# Reshaping a helical minibinder against an SRPBCC protein

A glutamine, just past a proline in a surface loop, lay at the heart of this site on an SRPBCC domain-containing protein from a Bacteroidota bacterium. Structures and binding outcomes here all came from calculation, not experiment.

Target: MDSNADKEVNIVRIFDAPRELVFKAWTNPEHLKNWYAPQTCKTTIYKFEFKPGGIFHHEVRSTHGGCIFMGEFLEIIEKEKIVYVLRFCDENGKIISASDAQMKGPDETTVTITFEDSEKKTKLTLHQTISEEFAKNEGSYNGWLEILDNLEESIKQN

Starting binder, 84 residues: SETSREVFRLRQKTLDLQDRADRVEKLSREEQLKFREEVEELIGEVEEALGKPGLSPKNRKKLEMIRDVLLVFFKRVSKALAAS

Modelled complex:
């Protein structure tokens, strides 16, 4: 059981909150927009249909520019699992390649979030189909860590 | 912690300014002056938080990143005011 160059992003976090509350943070776009962004980025949610086949269209912007995603939820098991795909799109909502979005990496990734009870806390596991080493080098791995930090703070304030 | 909650609140206030910062050159002079005042006040709040004893390295880094964003906003509005 050893890591290798093909290891994909896999982040585990323990939240001091029950599974129901941690899962609920993903369900409302008005709350999601406040925590689902790296530390200095603002997320704008254009469309959020929280169901299998539903659209997750959003933009993440900083002072240096933005990146627009056209996502689709693939699987949702209440309080247990959320799976969605992310693709890049242009400002008109047209799906484009990573190269056309001026990004290195794959055109499409799948994000899987699982929620498990850990005593009275929640063990959240985030997996993304992209090389962990690549994600660390280009900054999106740290971006996920910041997002999960913000989720933790968002839960404490609600 | 209450410090972490304050850092999160300062982040949210800073990001609420992003849209005006992006179009600051299109604002009226009066709106630009108000925006600059808001940015300066928030910089003051961030610097006050940075000066508190016992600030964790993680929270210090977050505050420094927020301050950097606010300084970009300040630079933009100052440039816009100088051009009018």
């Amino acid at each position: 059981m050893d890591s290798n160059a093909d290891k994909e992003v896999n982040i585990v976090r323990i939240f001091d909150a029950p599974r129901e509350l941690v899962f609920k943070a993903w369900t409302n776009p008005e709350h999601l927009k406040n925590w689902y962004a790296p530390q200095t980025c603002k997320t704008t949610i254009y469309k959020f249909e929280f169901k299998p086949g539903g659209i997750f269209h959003h933009e993440v912007r900083s002072t240096h520019g933005g990146c627009i995603f056209m996502g689709e939820f693939l699987e949702i098991i209440e309080k247990e699992k959320i799976v969605y795909v992310l693709r890049f799109c242009d400002e008109n909502g047209k799906i484009i390649s990573a190269s056309d979005a001026q990004m290195k990496g794959p055109d499409e990734t799948t994000v899987t979030i699982t929620f498990e009870d850990s005593e009275k806390k929640t063990k959240l596991t985030l997996h993304q189909t992209i090389s962990e080493e690549f994600a660390k080098n280009e900054g999106s791995y740290n971006g996920w860590l910041e997002i999960l930090d913000n989720l933790e703070e968002s839960i404490k304030q609600n | 912690s209450e410090t972490s909650r304050e850092v999160f609140r300062l982040r949210q206030k800073t990001l609420d300014l992003q849209d005006r910062a992006d179009r600051v050159e299109k604002l009226s002079r009066e709106e630009q002056l108000k925006f600059r005042e808001e940015v300066e006040e928030l910089i003051g709040e961030v610097e006050e938080a940075l000066g508190k004893p016992g600030l964790s390295p993680k929270n210090r880094k977050k505050l420094e990143m927020i301050r950097d964003v606010l300084l970009v906003f300040f630079k933009r509005v100052s440039k816009a005011l100088a051009a009018s």

That glutamine, Gln39, belonged to the target's Ala37–Cys41 loop. To one side lay Lys42, Arg61, Ser62 and Thr63, and to the other a helical surface from Glu146 to Gln157. The binder faced them with helices 1 and 3. Changes below were always to the binder, and each step was compared with the current lead, initially the starting design.

## Q12T+L15A

Predicted affinity fell sharply with Q12T+L15A. In helix 1, Gln12 had hydrogen-bonded to the target's Asn34, and Leu15 had rested on Thr40 and Cys41. The shorter replacements may not have reached these partners, but the variant could not be placed reliably.

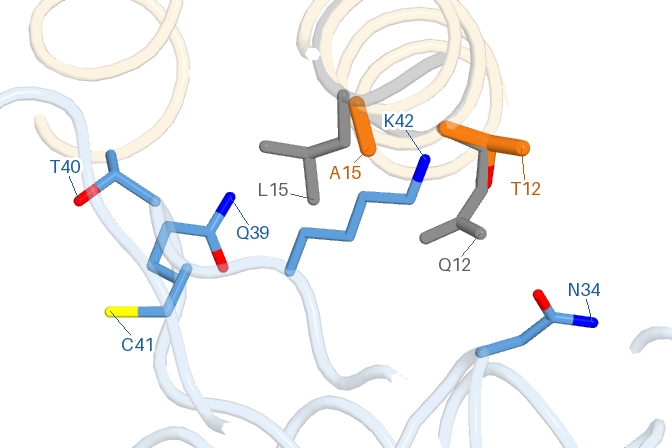
L15A and Q12T laid onto the earlier pose near Asn34, Thr40 and Cys41, with old side chains gray, new ones orange and target residues blue. The close-ups each come from a single predicted structure, whose polar contacts are dashed; some don't hold up in repeat predictions, and the text doesn't count them.

## R11T+Q12R+L15E+K62E

The calculation strongly disfavored R11T+Q12R+L15E+K62E, and no clear binding mode emerged. The binder's Arg11 had hydrogen-bonded to the target backbone at Asn34 and along the loop, an arrangement threonine could hardly reproduce. Glutamates also replaced Leu15 and Lys62, which had both leaned on that loop, so the cause remained ambiguous.

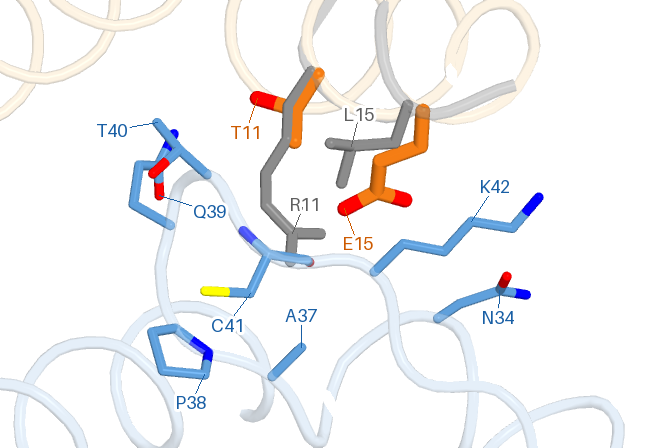
R11T and L15E laid onto the earlier pose, with target Asn34 and Ala37–Lys42.

## L15V+D68N

L15V+D68N was much more likely to bind, by the model, and became the current lead. Val15 kept leucine's contacts with the target's Thr40 and Cys41 and added Lys42, whose salt bridge moved from binder Asp19 to Asp16. Gln12 lost its hydrogen bond. The compact valine may have let helix 1 settle better, though D68N, without a lasting contact before or after, could also have contributed.

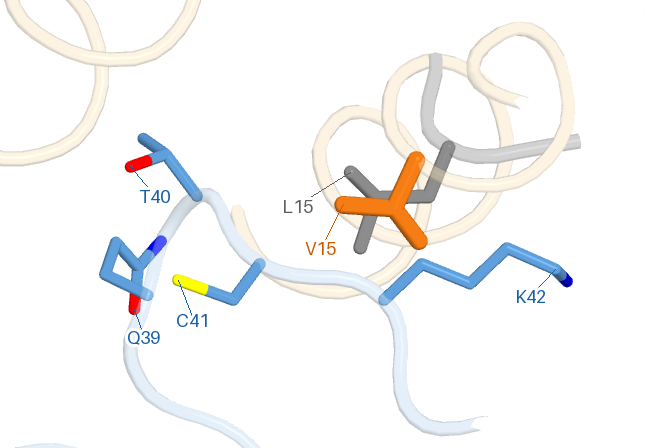
L15V beside target Gln39, Thr40, Cys41 and Lys42.

## F8W+R23Q

F8W+R23Q was predicted to be harmless but no help, and was not kept. Trp8 covered the same target helix as Phe8 and also reached Trp35, while position 23 stayed out of the interface. Arg11 lost backbone bonds to Pro38 and Cys41, perhaps offsetting the larger ring.

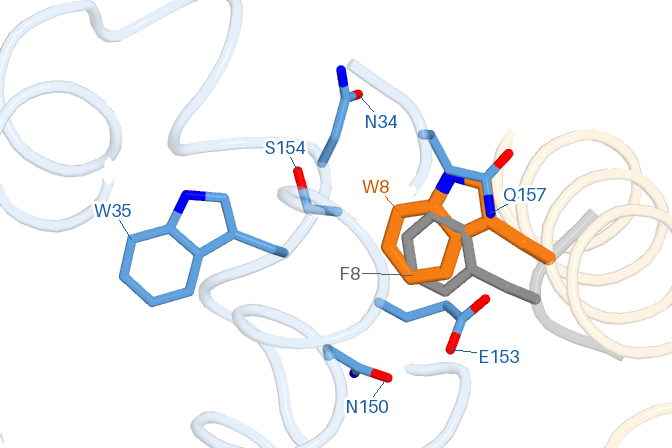
F8W with target Trp35, Asn150, Glu153, Ser154 and Gln157.

## S1A+R11Q+D22L+I66K

S1A+R11Q+D22L+I66K ranked far lower, with no dependable placement. Ser1 and Ile66 had only grazed the target. The likelier losses were Arg11's backbone bonds and Asp22's salt bridge to the target's Arg61, which leucine could not form.

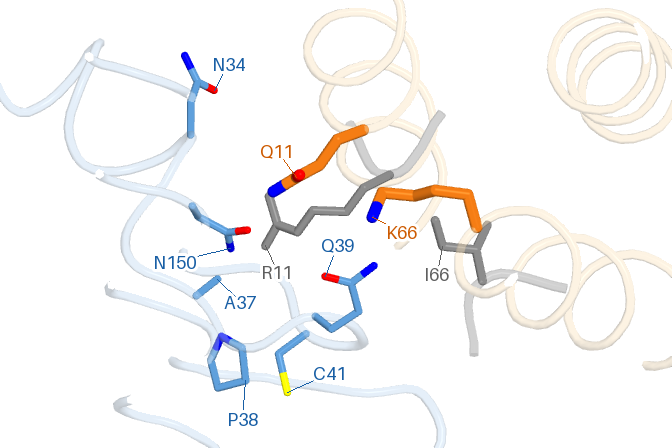
R11Q and I66K near target Asn34, Pro38, Gln39 and Cys41.

## D22N+M65W

D22N+M65W was predicted to be very harmful, and its orientation was uncertain. Asparagine removed the charge facing the target's Arg61, while tryptophan may have been too bulky where helix 3's Met65 had lain against Gln39 and Thr40.

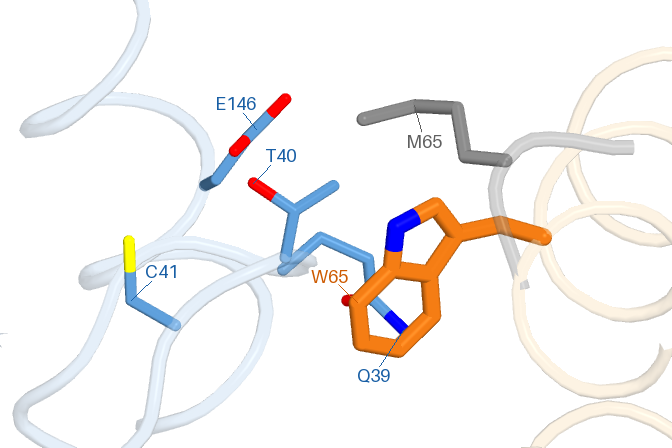
M65W near target Gln39, Thr40, Cys41 and Glu146.

## Q18R+V72S

Predicted affinity dropped steeply with Q18R+V72S. Arg18 gained hydrogen bonds to the target's Thr63 and Ser62 backbone, but brought positive charge beside Lys42 and Arg61. Ser72 only brushed Thr63, which valine had covered, and binder Phe73 lost that contact too. Charge repulsion or thinner packing may have outweighed the new bonds.

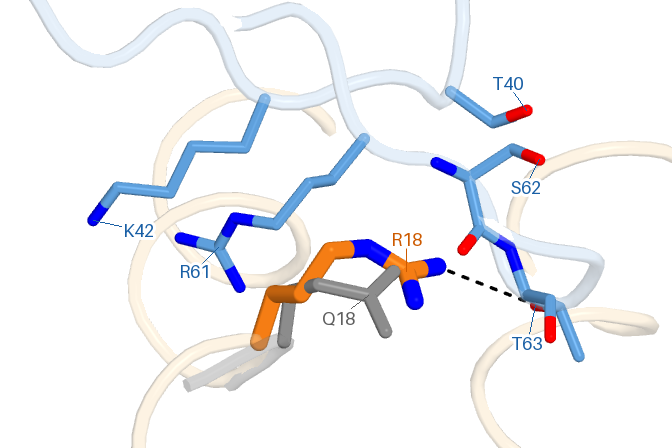
Q18R among target Lys42, Arg61, Ser62 and Thr63.

## D16G+K58D+K62R+I66T

D16G+K58D+K62R+I66T was heavily disfavored by the calculation. The salt bridges from Asp16 to target Lys42 and from Lys58 to target Asp149 disappeared, although binder Asp19 and Arg62 took over those partners. Thr66 remained marginal. Glycine may have loosened helix 1, and Asp58 may have repelled Asp149.

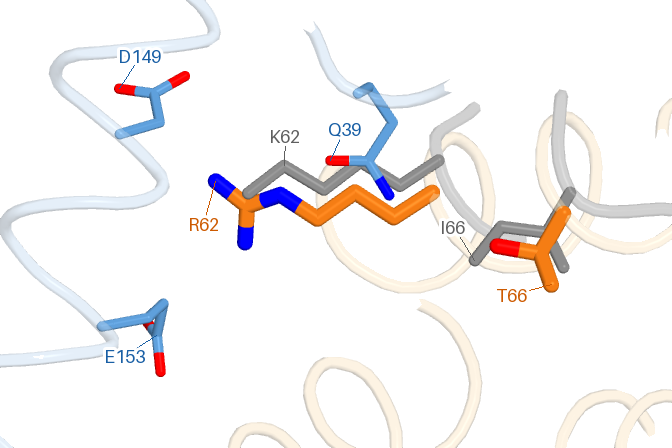
K62R and I66T with target Gln39, Asp149 and Glu153.

## R5K+F8D+D16S+K62R

By the model, R5K+F8D+D16S+K62R was far less likely to bind, and it found no convincing position. Phe8 had lain across the target's Asn150, Glu153, Ser154 and Gln157. Trading that ring for an acid beside Glu153 was a plausible cause, as was losing Asp16's salt bridge.

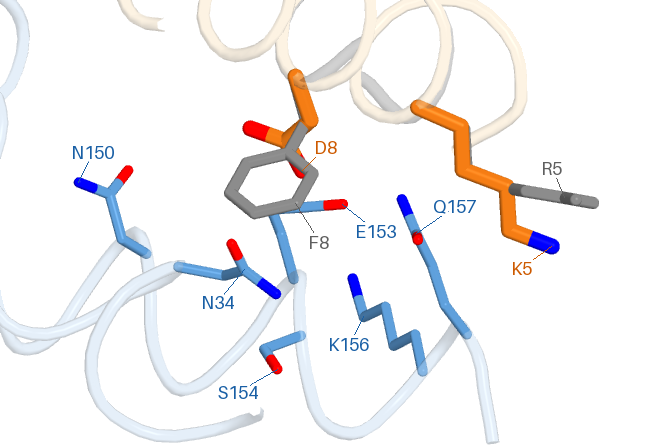
F8D and R5K laid onto the earlier pose near target Asn150, Glu153 and Gln157.

## V15L+K58E+K62M+F73L

V15L+K58E+K62M+F73L ranked much lower and gave no trustworthy complex. It restored the original leucine, shrank the side chain at 73 that had touched target Thr63, and removed both lysines near Asp149. An acid at 58 probably suited that aspartate poorly.

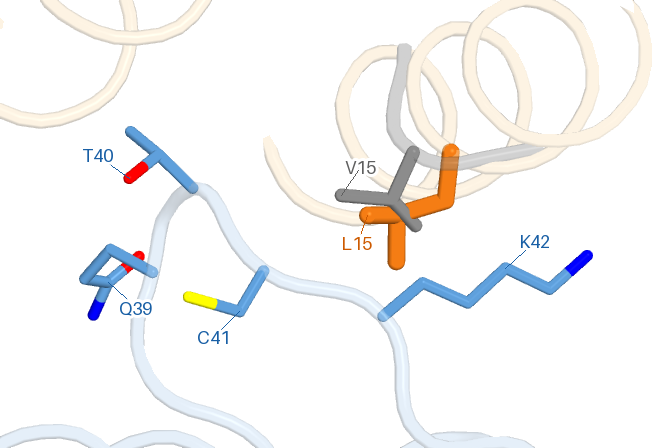
V15L against target Gln39, Thr40, Cys41 and Lys42.

## V15F+D16Q+K62Y+V69I

The calculation went strongly against V15F+D16Q+K62Y+V69I, leaving its placement unresolved. Binder positions 15, 62 and 69 all bore on the target loop and all grew, suggesting crowding. Gln16 also lacked the charge to pair with Lys42.

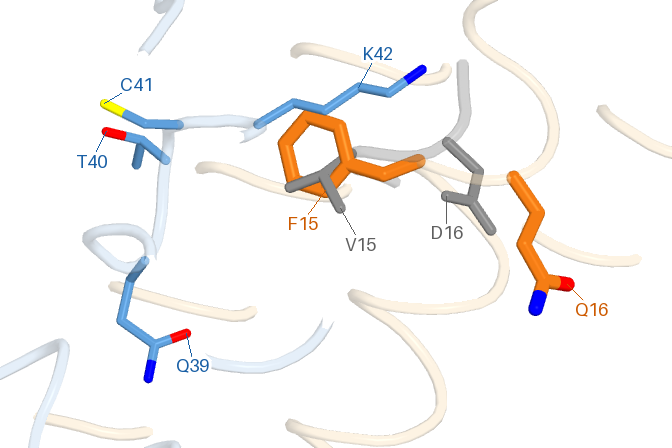
V15F and D16Q beside target Gln39–Lys42.

## R11Y+K58A

Predicted affinity fell a long way with R11Y+K58A, and no reliable pose remained. Tyrosine could not mimic arginine's spread of hydrogen-bond donors, and alanine could not pair with the target's Asp149. Since the variant carrying K58D had still docked, losing Arg11 seemed the more disruptive change.

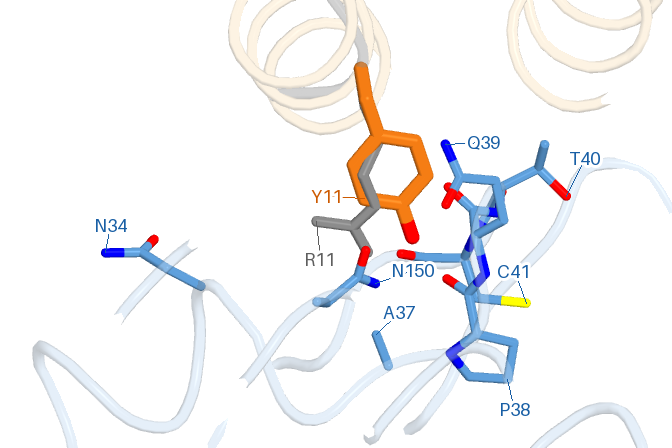
R11Y laid onto the earlier pose, with target Asn34, Ala37–Cys41 and Asn150.

## D22V+V69A

D22V+V69A was predicted to do considerable harm. Ala69 still touched the target's Thr40, but Val22 gave up the salt bridge to Arg61, and binder Val15 drew away from Thr40 and Cys41. The missing charge was a reasonable suspect, though the smaller alanine could have mattered too.

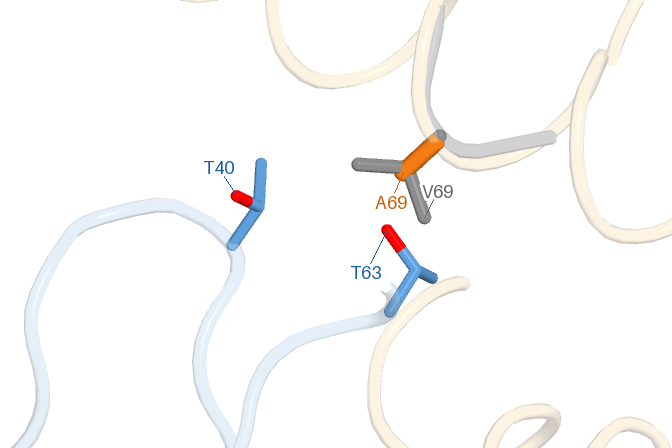
V69A with target Thr40 and Thr63.

## F8E+R11Q+D19E+D22I

F8E+R11Q+D19E+D22I ranked far below the current lead and could not be docked with confidence. It removed the Phe8 ring and Arg11's charged tip, and altered both aspartates paired with the target's Arg61. Any of these might have been costly.

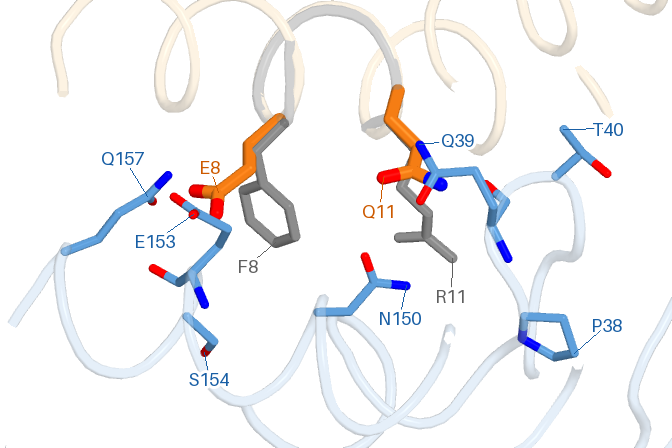
R11Q and F8E laid onto the earlier pose near target Gln39, Asn150 and Glu153.

## Q18F+F74R

Q18F+F74R was favored by the calculation and became the current lead. Gln18 had touched the target's Lys42 and Ser62, whereas Phe18 spread to Thr40, Cys41 and Thr63 as well. Binder Val15 relinquished Thr40 and Cys41, and Asp16 lost its salt bridge. The broad, uncharged ring probably filled this patch better, although F74R, outside the interface, was not tested separately.

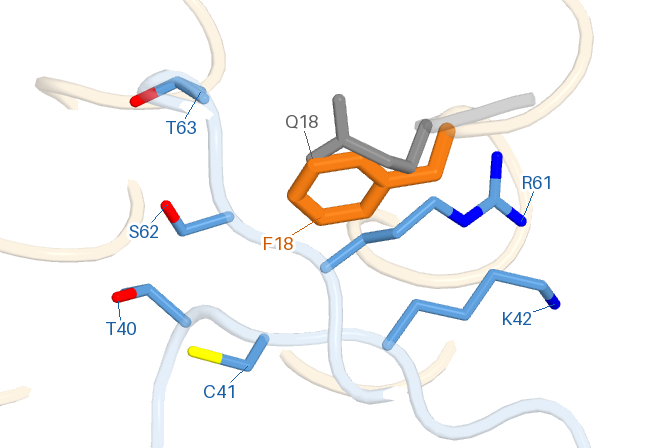
Q18F among target Thr40–Lys42 and Arg61–Thr63.

## K58L+R76E

K58L+R76E was less likely to bind, by the model. Leu58 merely skimmed the target's Asp149, and Glu76 lost arginine's hydrogen bond to the Thr63 backbone. Both ends of the helix 3 contact surface thus shed a polar tether, which likely explained the decline.

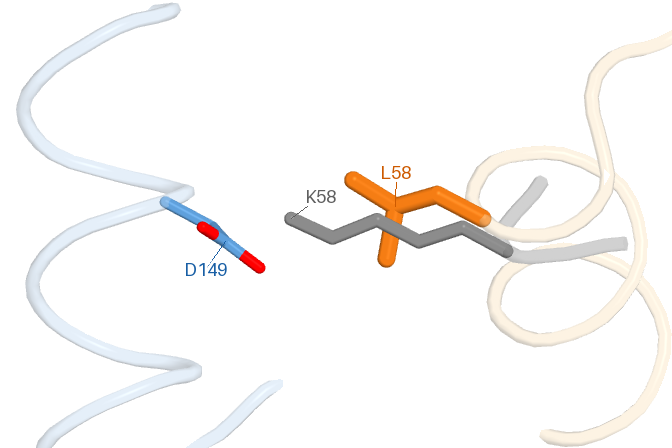
K58L facing target Asp149.

## E38D+M65Q+I66L+S78N

Predicted affinity rose with E38D+M65Q+I66L+S78N, and the changes were kept. Gln65 lay against the target's Gln39 and Thr40 as methionine had, Leu66 scarcely met Gln39, and binder positions 38 and 78 stayed clear. A polar side chain may have suited that loop, but the contacts did not explain the gain.

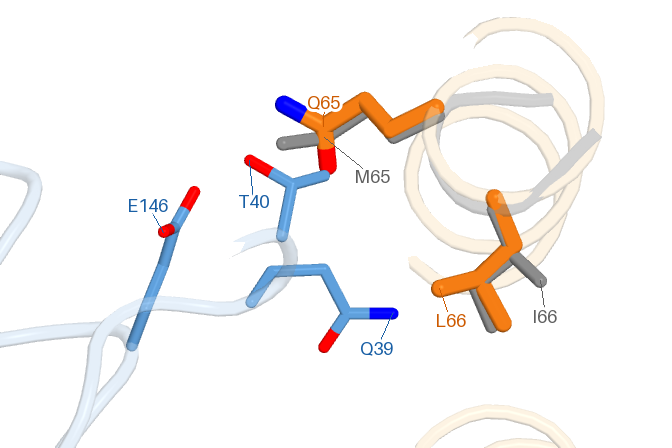
M65Q and I66L near target Gln39, Thr40 and Glu146.

## The resulting design

The best design carried L15V+D68N, Q18F+F74R and E38D+M65Q+I66L+S78N. It ranked far above the start, with a confidently predicted interface.

Final binder: SETSREVFRLRQKTVDLFDRADRVEKLSREEQLKFREDVEELIGEVEEALGKPGLSPKNRKKLEQLRNVLLVFRKRVNKALAAS

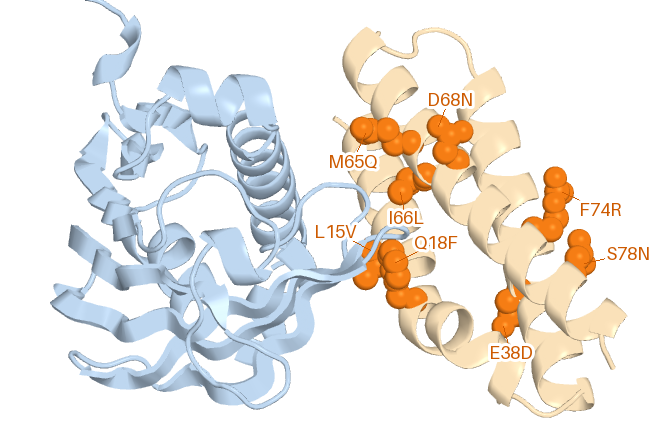
The final complex, target pale blue and binder pale orange, with side chains that differ from the start as orange spheres.

## What this target wanted

The predictions favored arginine at binder position 11, donating hydrogen bonds to the target backbone at Asn34, Pro38, Gln39 and Cys41. They also favored an aromatic ring at 8 against the target helix, a compact valine at 15, and phenylalanine at 18 spanning the Thr40–Lys42 and Ser62–Thr63 segments. Along helix 3, a slender side chain at 65 and valines at 69 and 72 covered Gln39, Thr40 and Thr63.

Around that core, the model preferred complementary charges: aspartates at 19 and 22 for the target's Arg61, and lysines at 58 and 62 for Asp149. Arg76 added a bond to the Thr63 backbone.

The calculation disfavored designs that replaced Arg11, neutralized Asp22, put acids at 8 or 58, put arginine at 18, or added large rings at 15, 62 or 65. Because every step combined changes, these preferences remained inferences about individual positions.